# Designing a minibinder for ribosomal silencing factor RsfS

The target is ribosomal silencing factor RsfS: MTDTQFASLVNQHPAHQQLTTCLDIVQDALDDLKAKNITVLDVADMTEVMERIVIAEGTSTRHLKAVADHVAMKAKQAGFNPIGVEGQGTSDWTLIDLGAVVVHVMMPQARTFYDLEGLWQGESQRERIEKTS

The starting binder is: SKYEKLLDMIFDHMHKFALKAIKEEGLSKDDVESVEERVELDEEDGAKIFILTVRLKNGRVVVVRARLTKELRVVPGISTEWYNEDELN

Predicted starting complex, target first:
């Protein structure tokens, strides 16, 4: 199936159309600068404060910064002004908050260490520390 | 409530960092005396500071801190720090 004509082929709910457009902008921006290992997590049923989390990798701290800046710029140009940007003073993790979509650009080691995917997929409970009786 | 579930998810995740730090010191869950979970408000920007304090039987304490924006986004920089019990008064 070809998806070359959005307006003519799909009768989309306005909220769905807005989310899909934002995700397309983000994924295109990540691809523009060759961000690696792009993963999209659907978190709408876990929280009401966002619907999607996008996680991608930079290959160096300079690349990470360039990717994060590019995502923020492209989102802004498309009408999705960032609500906030966090972590710009760090070298290994920047967050771009677009409301329904939150983008994390991380160094590979930080991605593994902080394990945001485990947080949102519910794997943390396997390791919970219990009080001794 | 969905907010309470989010808090549980965040603390569950923070337990993983505490356990990792404990294991790196050659200790295990059996060495834990108590666990405390607390949320503080940063009055300057409305952020929430999640604090997990794990006290060990040997008098050491590991503290994990995570910061969420007022929009409940996890801010870069989850920290794990060790203390002696005397240091936390």
């Amino acid at each position: 199936m070809t998806d070359t004509q959005f307006a003519s082929l799909v009768n989309q709910h306005p909220a769905h159309q807005q989310l899909t457009t934002c995700l397309d902008i983000v994924q295109d921006a990540l691809d523009d600068l060759k961000a690696k290992n792009i993963t999209v997590l659907d978190v709408a049923d876990m929280t009401e404060v966002m619907e999607r989390i996008v996680i991608a990798e930079g290959t160096s701290t300079r690349h990470l910064k360039a990717v994060a800046d590019h995502v923020a710029m492209k989102a802004k140009q498309a009408g999705f002004n960032p609500i906030g940007v966090e972590g710009q003073g760090t070298s290994d993790w920047t967050l771009i908050d677009l409301g329904a979509v939150v983008v994390h650009v991380m160094m590979p080691q930080a991605r593994t260490f902080y394990d945001l995917e485990g947080l949102w997929q519910g794997e943390s409970q396997r390791e919970r520390i219990e009080k001794t009786s | 409530s969905k907010y309470e579930k989010l808090l549980d998810m965040i603390f569950d995740h923070m337990h993983k960092f505490a356990l990792k730090a404990i294991k790196e010191e050659g200790l295990s869950k059996d060495d834990v005396e108590s666990v405390e979970e607390r949320v503080e408000l940063d009055e300057e920007d409305g952020a929430k500071i999640f604090i997990l304090t794990v006290r060990l039987k040997n008098g050491r304490v590991v503290v994990v801190r995570a910061r969420l924006t007022k929009e409940l986004r996890v801010v870069p920089g989850i920290s794990t720090e060790w203390y002696n019990e005397d240091e936390l008064n």

All structures and binding outcomes here are computed predictions, not measurements.

## The binder's helix and the loop around Arg73

What happens when the binder changes phenylalanine 11 to tyrosine, valine 54 to lysine and leucine 72 to glutamate? The result is inferior by the score, so the start remains the parent sequence. Val54, in a strand, packed against target Ile129, and Leu72, in a loop, against target Val49. Their charged replacements only graze the target, suggesting that these greasy spots prefer hydrocarbon. Tyr11 makes no lasting contact, and binder Asp12 loses its salt bridge to target Arg128.

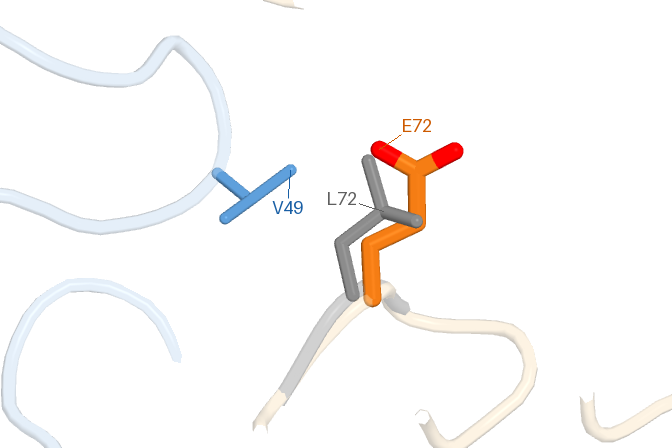
Leucine 72 to glutamate beside target Val49, with the old side chain gray, the new one orange and the target blue. In every panel, a dashed line is a polar contact in that particular model; a bond that most other predictions lack is treated as absent in the text.

How about phenylalanine 11 to tyrosine again, with arginine 73 to methionine and isoleucine 78 to valine? The modelled interaction gets far weaker, and no reliable pose emerges. In the parent sequence, Arg73 pairs with target Asp97, hydrogen-bonds to the backbone of Val49 and Gly99, and lies against Leu95 and Val102. Methionine offers length without the charge or hydrogen-bond donors, a plausible cause, though shortening Ile78 beside target Tyr114 may also matter.

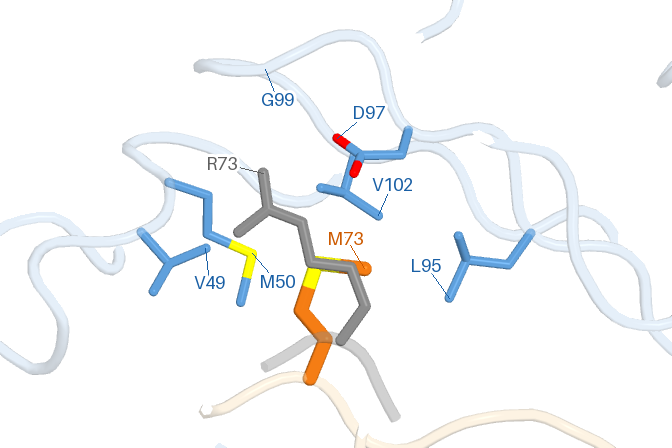
Arginine 73 to methionine among target Val49, Leu95, Asp97, Gly99 and Val102.

Can the binder's helix take methionine 9 to tyrosine, aspartate 12 to leucine and histidine 15 to lysine? This step is computed to be highly unfavorable, leaving the pose uncertain. Met9 nestled against target Met46, Leu119 and Trp120, where a rigid ring may fit poorly. Leucine cannot keep Asp12's salt bridge to target Arg128, and lysine brings positive charge where His15 lay against that same arginine.

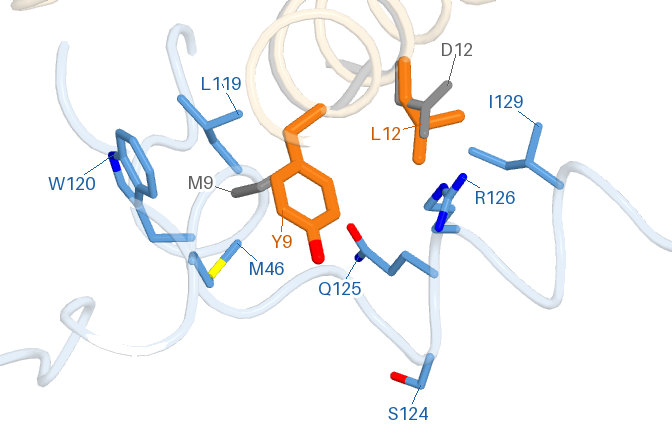
Methionine 9 to tyrosine and aspartate 12 to leucine, with target residues including Met46, Leu119 and Trp120.

What follows from histidine 13 to asparagine, histidine 15 to threonine, arginine 73 to asparagine and proline 76 to isoleucine? The variant is far inferior by the score and has no dependable pose. His13 hydrogen-bonded to the backbone of target Tyr114 and Asp115, and His15 to that of Ile129, while Pro76 rested on target Glu86, Gly87 and Trp93. Shorter polar side chains may not reach the partners of the histidines and Arg73, but the blame cannot be divided.

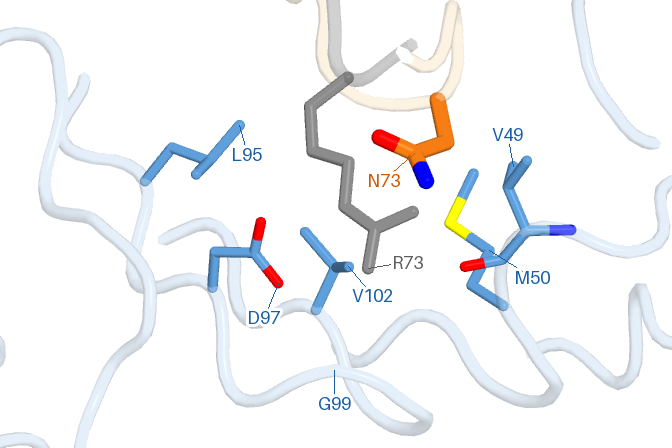
Arginine 73 to asparagine, laid onto the parent sequence's pose, near target Val49, Asp97 and Gly99.

## Around the target's C-terminal tail

What do isoleucine 22 to methionine, glutamate 33 to valine and valine 39 to isoleucine do? The modelled interaction gets stronger, and this becomes the parent sequence. The contacts explain little: before and after, position 22 only brushes target Ile129, position 33 brushes Thr132, and position 39 has no steady partner. Binder Lys29 does gain a hydrogen bond to the backbone of target Arg128. Valine suits strands, so position 33 might help by steadying the fold.

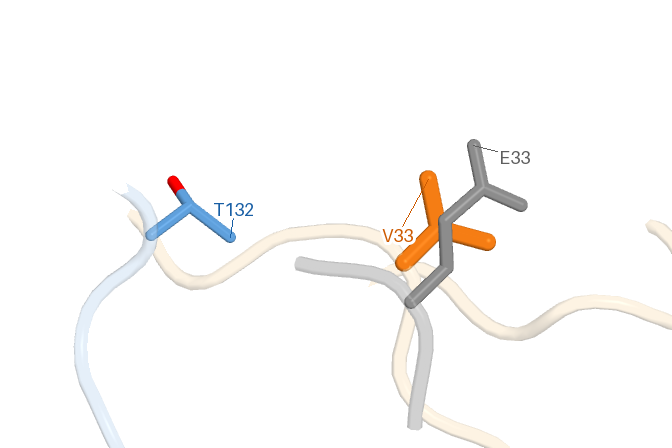
Glutamate 33 to valine near target Thr132.

And valine 32 to isoleucine, serine 34 to glutamate and isoleucine 78 to phenylalanine? These are computed to be unfavorable. Positions 32 and 78 still pack against target Ile129 and Tyr114, and position 34 still skims Thr132. Binder Val33 gains a backbone hydrogen bond to target Thr132, but Lys29 loses its new bond and Val54 leaves target Ile129. Extra bulk may be shifting the target's tail.

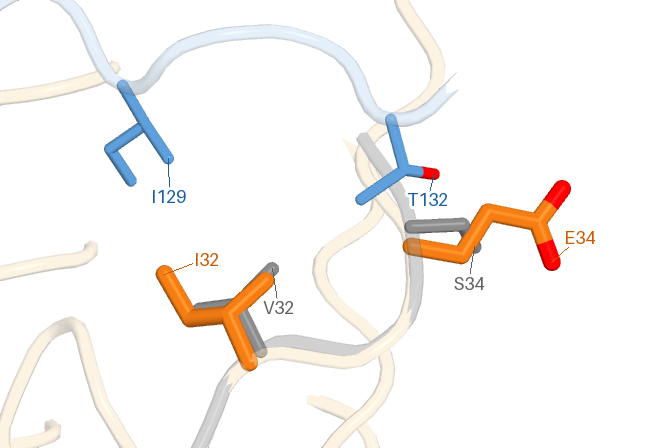
Valine 32 to isoleucine and serine 34 to glutamate beside target Ile129 and Thr132.

Do methionine 14 to leucine, valine 61 to alanine and aspartate 86 to glutamate matter? The score is essentially unchanged, and the parent sequence stays. None of these binder positions holds a steady contact with the target in either version, which fits the outcome.

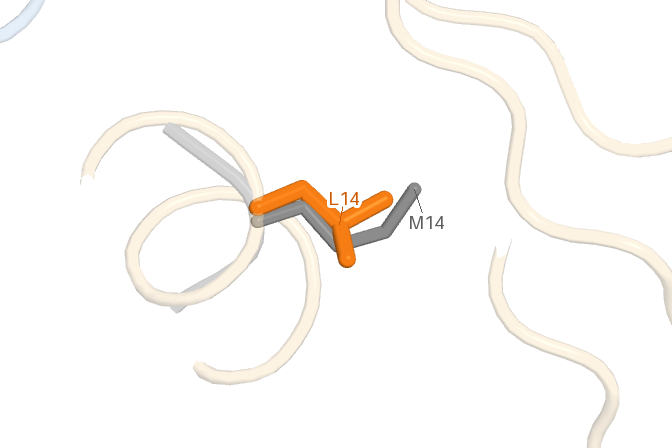
Methionine 14 to leucine, with no target residue close enough to draw.

How does the helix respond to methionine 9 to phenylalanine, histidine 15 to isoleucine and methionine 22 to leucine? The modelled interaction weakens sharply, with no trustworthy pose. Isoleucine's side chain cannot reproduce His15's hydrogen bond to target Ile129, and a ring again replaces flexible Met9. Both seem likelier causes than peripheral position 22.

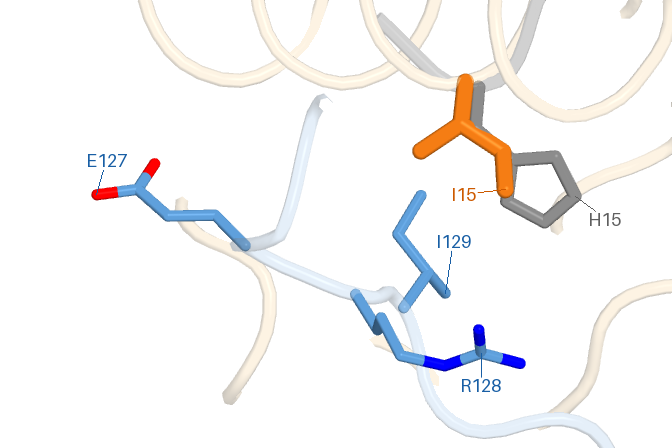
Histidine 15 to isoleucine beside target Glu127, Arg128 and Ile129.

## The loop facing the target's strands

What comes of lysine 5 to glutamate, aspartate 42 to asparagine, valine 75 to serine and serine 79 to threonine? This step is superior by the score, and all four are carried forward. Only position 75 approaches the target, lightly touching Glu86 and Trp93, and as serine also Leu95. Elsewhere, binder Arg67 gains a salt bridge to target Glu86, and Lys2 exchanges contacts. A small polar residue may make room for that bridge, though no replacement is tested alone.

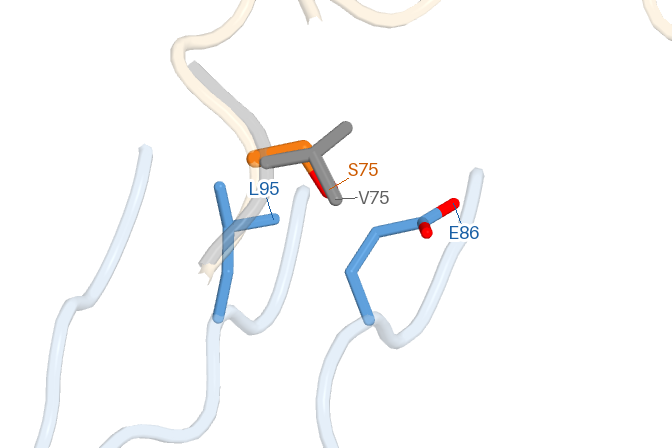
Valine 75 to serine near target Glu86 and Leu95.

What if methionine 14 to leucine returns with phenylalanine 50 to leucine and glutamate 71 to tyrosine? The combination is computed to be favorable and becomes the parent sequence. Glu71 packed against target Ile83 but put a negative charge near target Asp97. Tyrosine keeps the packing without the repulsion, the likeliest explanation, since positions 14 and 50 make no steady target contact. Binder Arg73 also gains packing on target Met50.

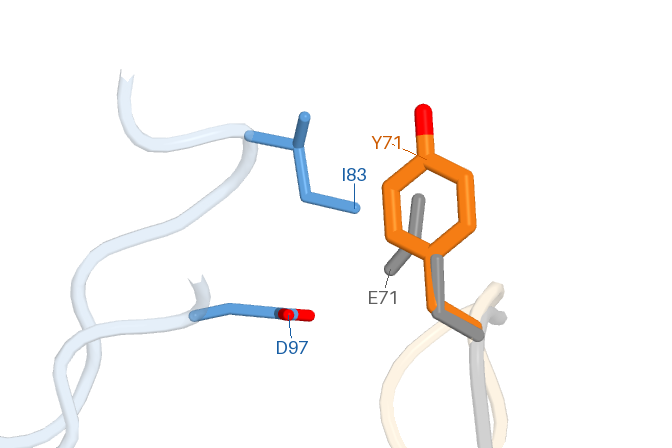
Glutamate 71 to tyrosine beside target Ile83 and Asp97.

## The helix and loop together

How do lysine 2 to tyrosine, histidine 13 to phenylalanine, lysine 29 to alanine and serine 75 to tyrosine fare? They are far inferior by the score. Phe13 still packs against target Asp115 and Leu119 but loses histidine's hydrogen bonds to Tyr114, Asp115 and Ser124. Binder positions 15 and 29 lose their bonds to the target's tail, and Asp12 its salt bridge. Tyr2 stays against target Glu48 and Tyr75 bonds to the backbone of Gly87, apparently too little compensation.

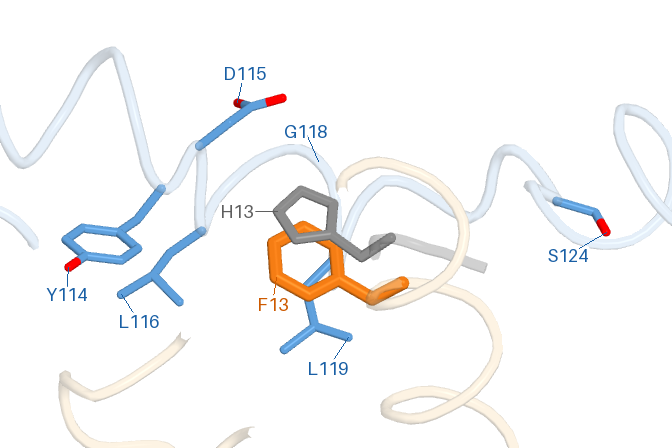
Histidine 13 to phenylalanine among target Tyr114, Asp115, Leu119 and Ser124.

Is there room for phenylalanine 11 to valine, leucine 19 to phenylalanine and proline 76 to aspartate? The modelled interaction gets much weaker, and the binder cannot be placed with confidence. Aspartate would put a negative charge beside target Glu86, where proline also packed against Trp93 and Leu95. A ring might also crowd Leu19's seat on target Glu127 and Ile129.

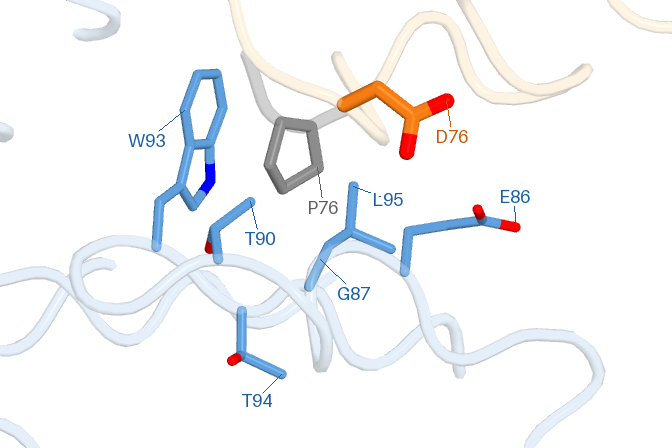
Proline 76 to aspartate, laid onto the parent sequence's pose, near target Glu86, Trp93 and Leu95.

What about isoleucine 10 to tyrosine, valine 33 to serine and serine 75 to asparagine? This step is computed to be strongly unfavorable, which the contacts do not explain. Tyr10 packs against target Leu119 and Trp120, where isoleucine only grazed Leu119. Ser33 still skims target Thr132, and Asn75 stays on Glu86. More contact need not mean stronger predicted binding.

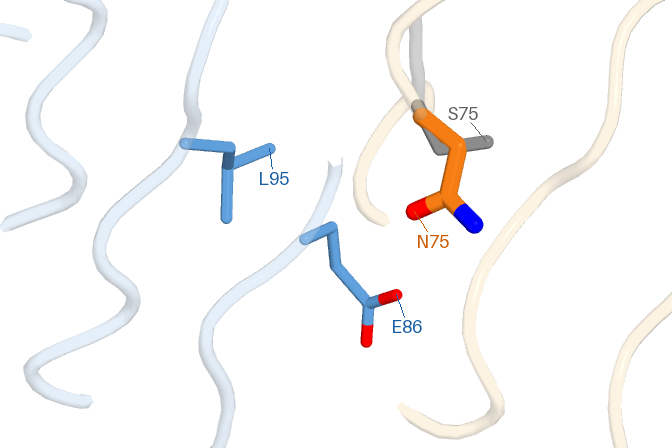
Serine 75 to asparagine near target Glu86 and Leu95.

Where do leucine 6 to phenylalanine, histidine 13 to phenylalanine and proline 76 to glycine lead? The result is far inferior by the score. Phe6 keeps target Trp120 and adds Thr47 and Val49, but Phe13 again forfeits histidine's hydrogen bonds, and Gly76 scarcely reaches target Trp93. Glycine probably loosens the loop as well as removing proline's packing surface.

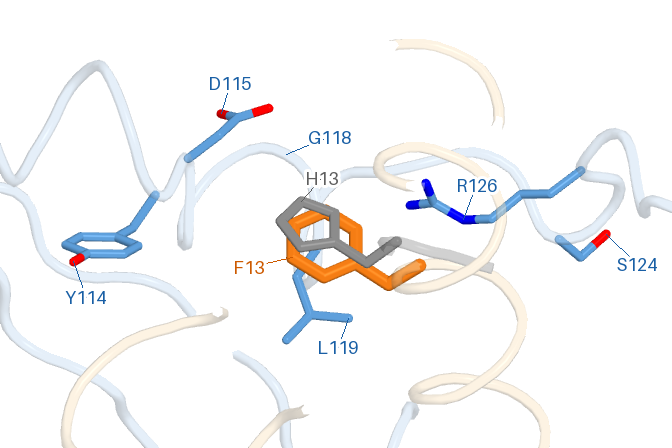
Histidine 13 to phenylalanine with target Tyr114, Asp115, Gly118 and Leu119.

What is the effect of valine 54 to lysine, arginine 67 to alanine and arginine 73 to glutamine? The modelled interaction gets weaker. Ala67 loses the salt bridge to target Glu86. Gln73 keeps packing on target Met50 and Val102 but gives up the Asp97 bridge and both backbone hydrogen bonds. Lys54 again leaves target Ile129, as do binder His15 and Leu19, suggesting that valine supports this whole cluster.

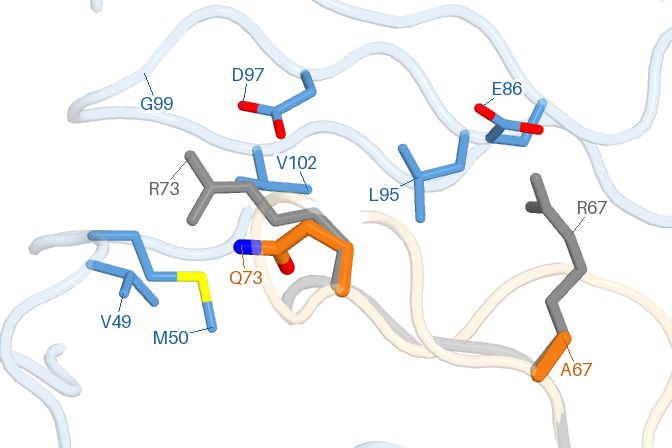
Arginine 73 to glutamine and arginine 67 to alanine, with target Met50, Glu86, Asp97 and Val102.

How do phenylalanine 11 to tryptophan, lysine 20 to leucine, valine 74 to arginine and serine 75 to lysine compare? They are computed to be very unfavorable, despite new contacts. Trp11 packs against target Arg128, Leu20 stays on Phe113, Arg74 bridges to Glu86 and Asp97, and Lys75 hydrogen-bonds to Glu86 and Trp93. Binder Arg67 loses its own bridge, so the added positive charges may compete for acids already paired.

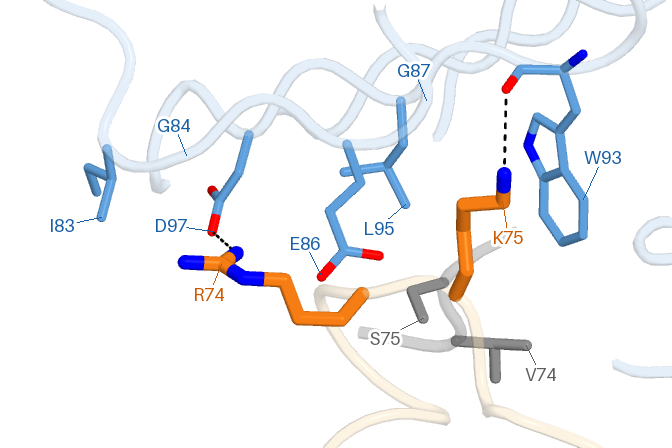
Serine 75 to lysine and valine 74 to arginine, with target Glu86, Trp93, Leu95 and Asp97.

## The whole interface

The best design combines the replacements from the three steps that introduce Val33, Ser75 and Tyr71. It is far superior to the start by the score, and its predicted interface is confident.

Its sequence is: SKYEELLDMIFDHLHKFALKAMKEEGLSKDDVVSVEERIELNEEDGAKILILTVRLKNGRVVVVRARLTKYLRVSPGITTEWYNEDELN

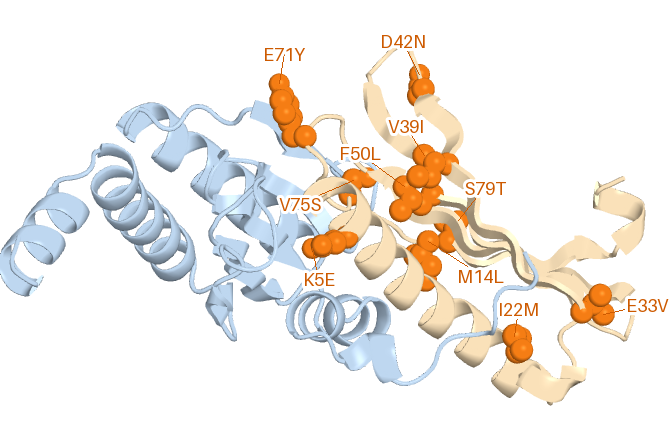
The final complex, with the target pale blue, the binder pale orange and side chains that differ from the start as orange spheres.

Along the binder's helix, the predictions favor Leu6 and flexible Met9 against target Trp120, Phe17 against Phe113 and Tyr114, and histidines at 13 and 15 that both pack and hydrogen-bond to the target's backbone. At the target's tail, they favor acidic Asp12 and Glu37 for Arg128, and aliphatic Leu19, Val32, Val35 and Val54 around Ile129.

Facing the target's strands, they favor binder Arg73 for target Asp97, Arg67 for Glu86, uncharged Tyr71 on Ile83, small Ser75, and Pro76 on Trp93. Because replacements come in groups, each preference is an inference. The predictions argue against charges at binder positions 54, 72 and 76, rings at 9, larger side chains at 75, and trading the hydrogen bonds of His13, His15 or Arg73 for packing alone.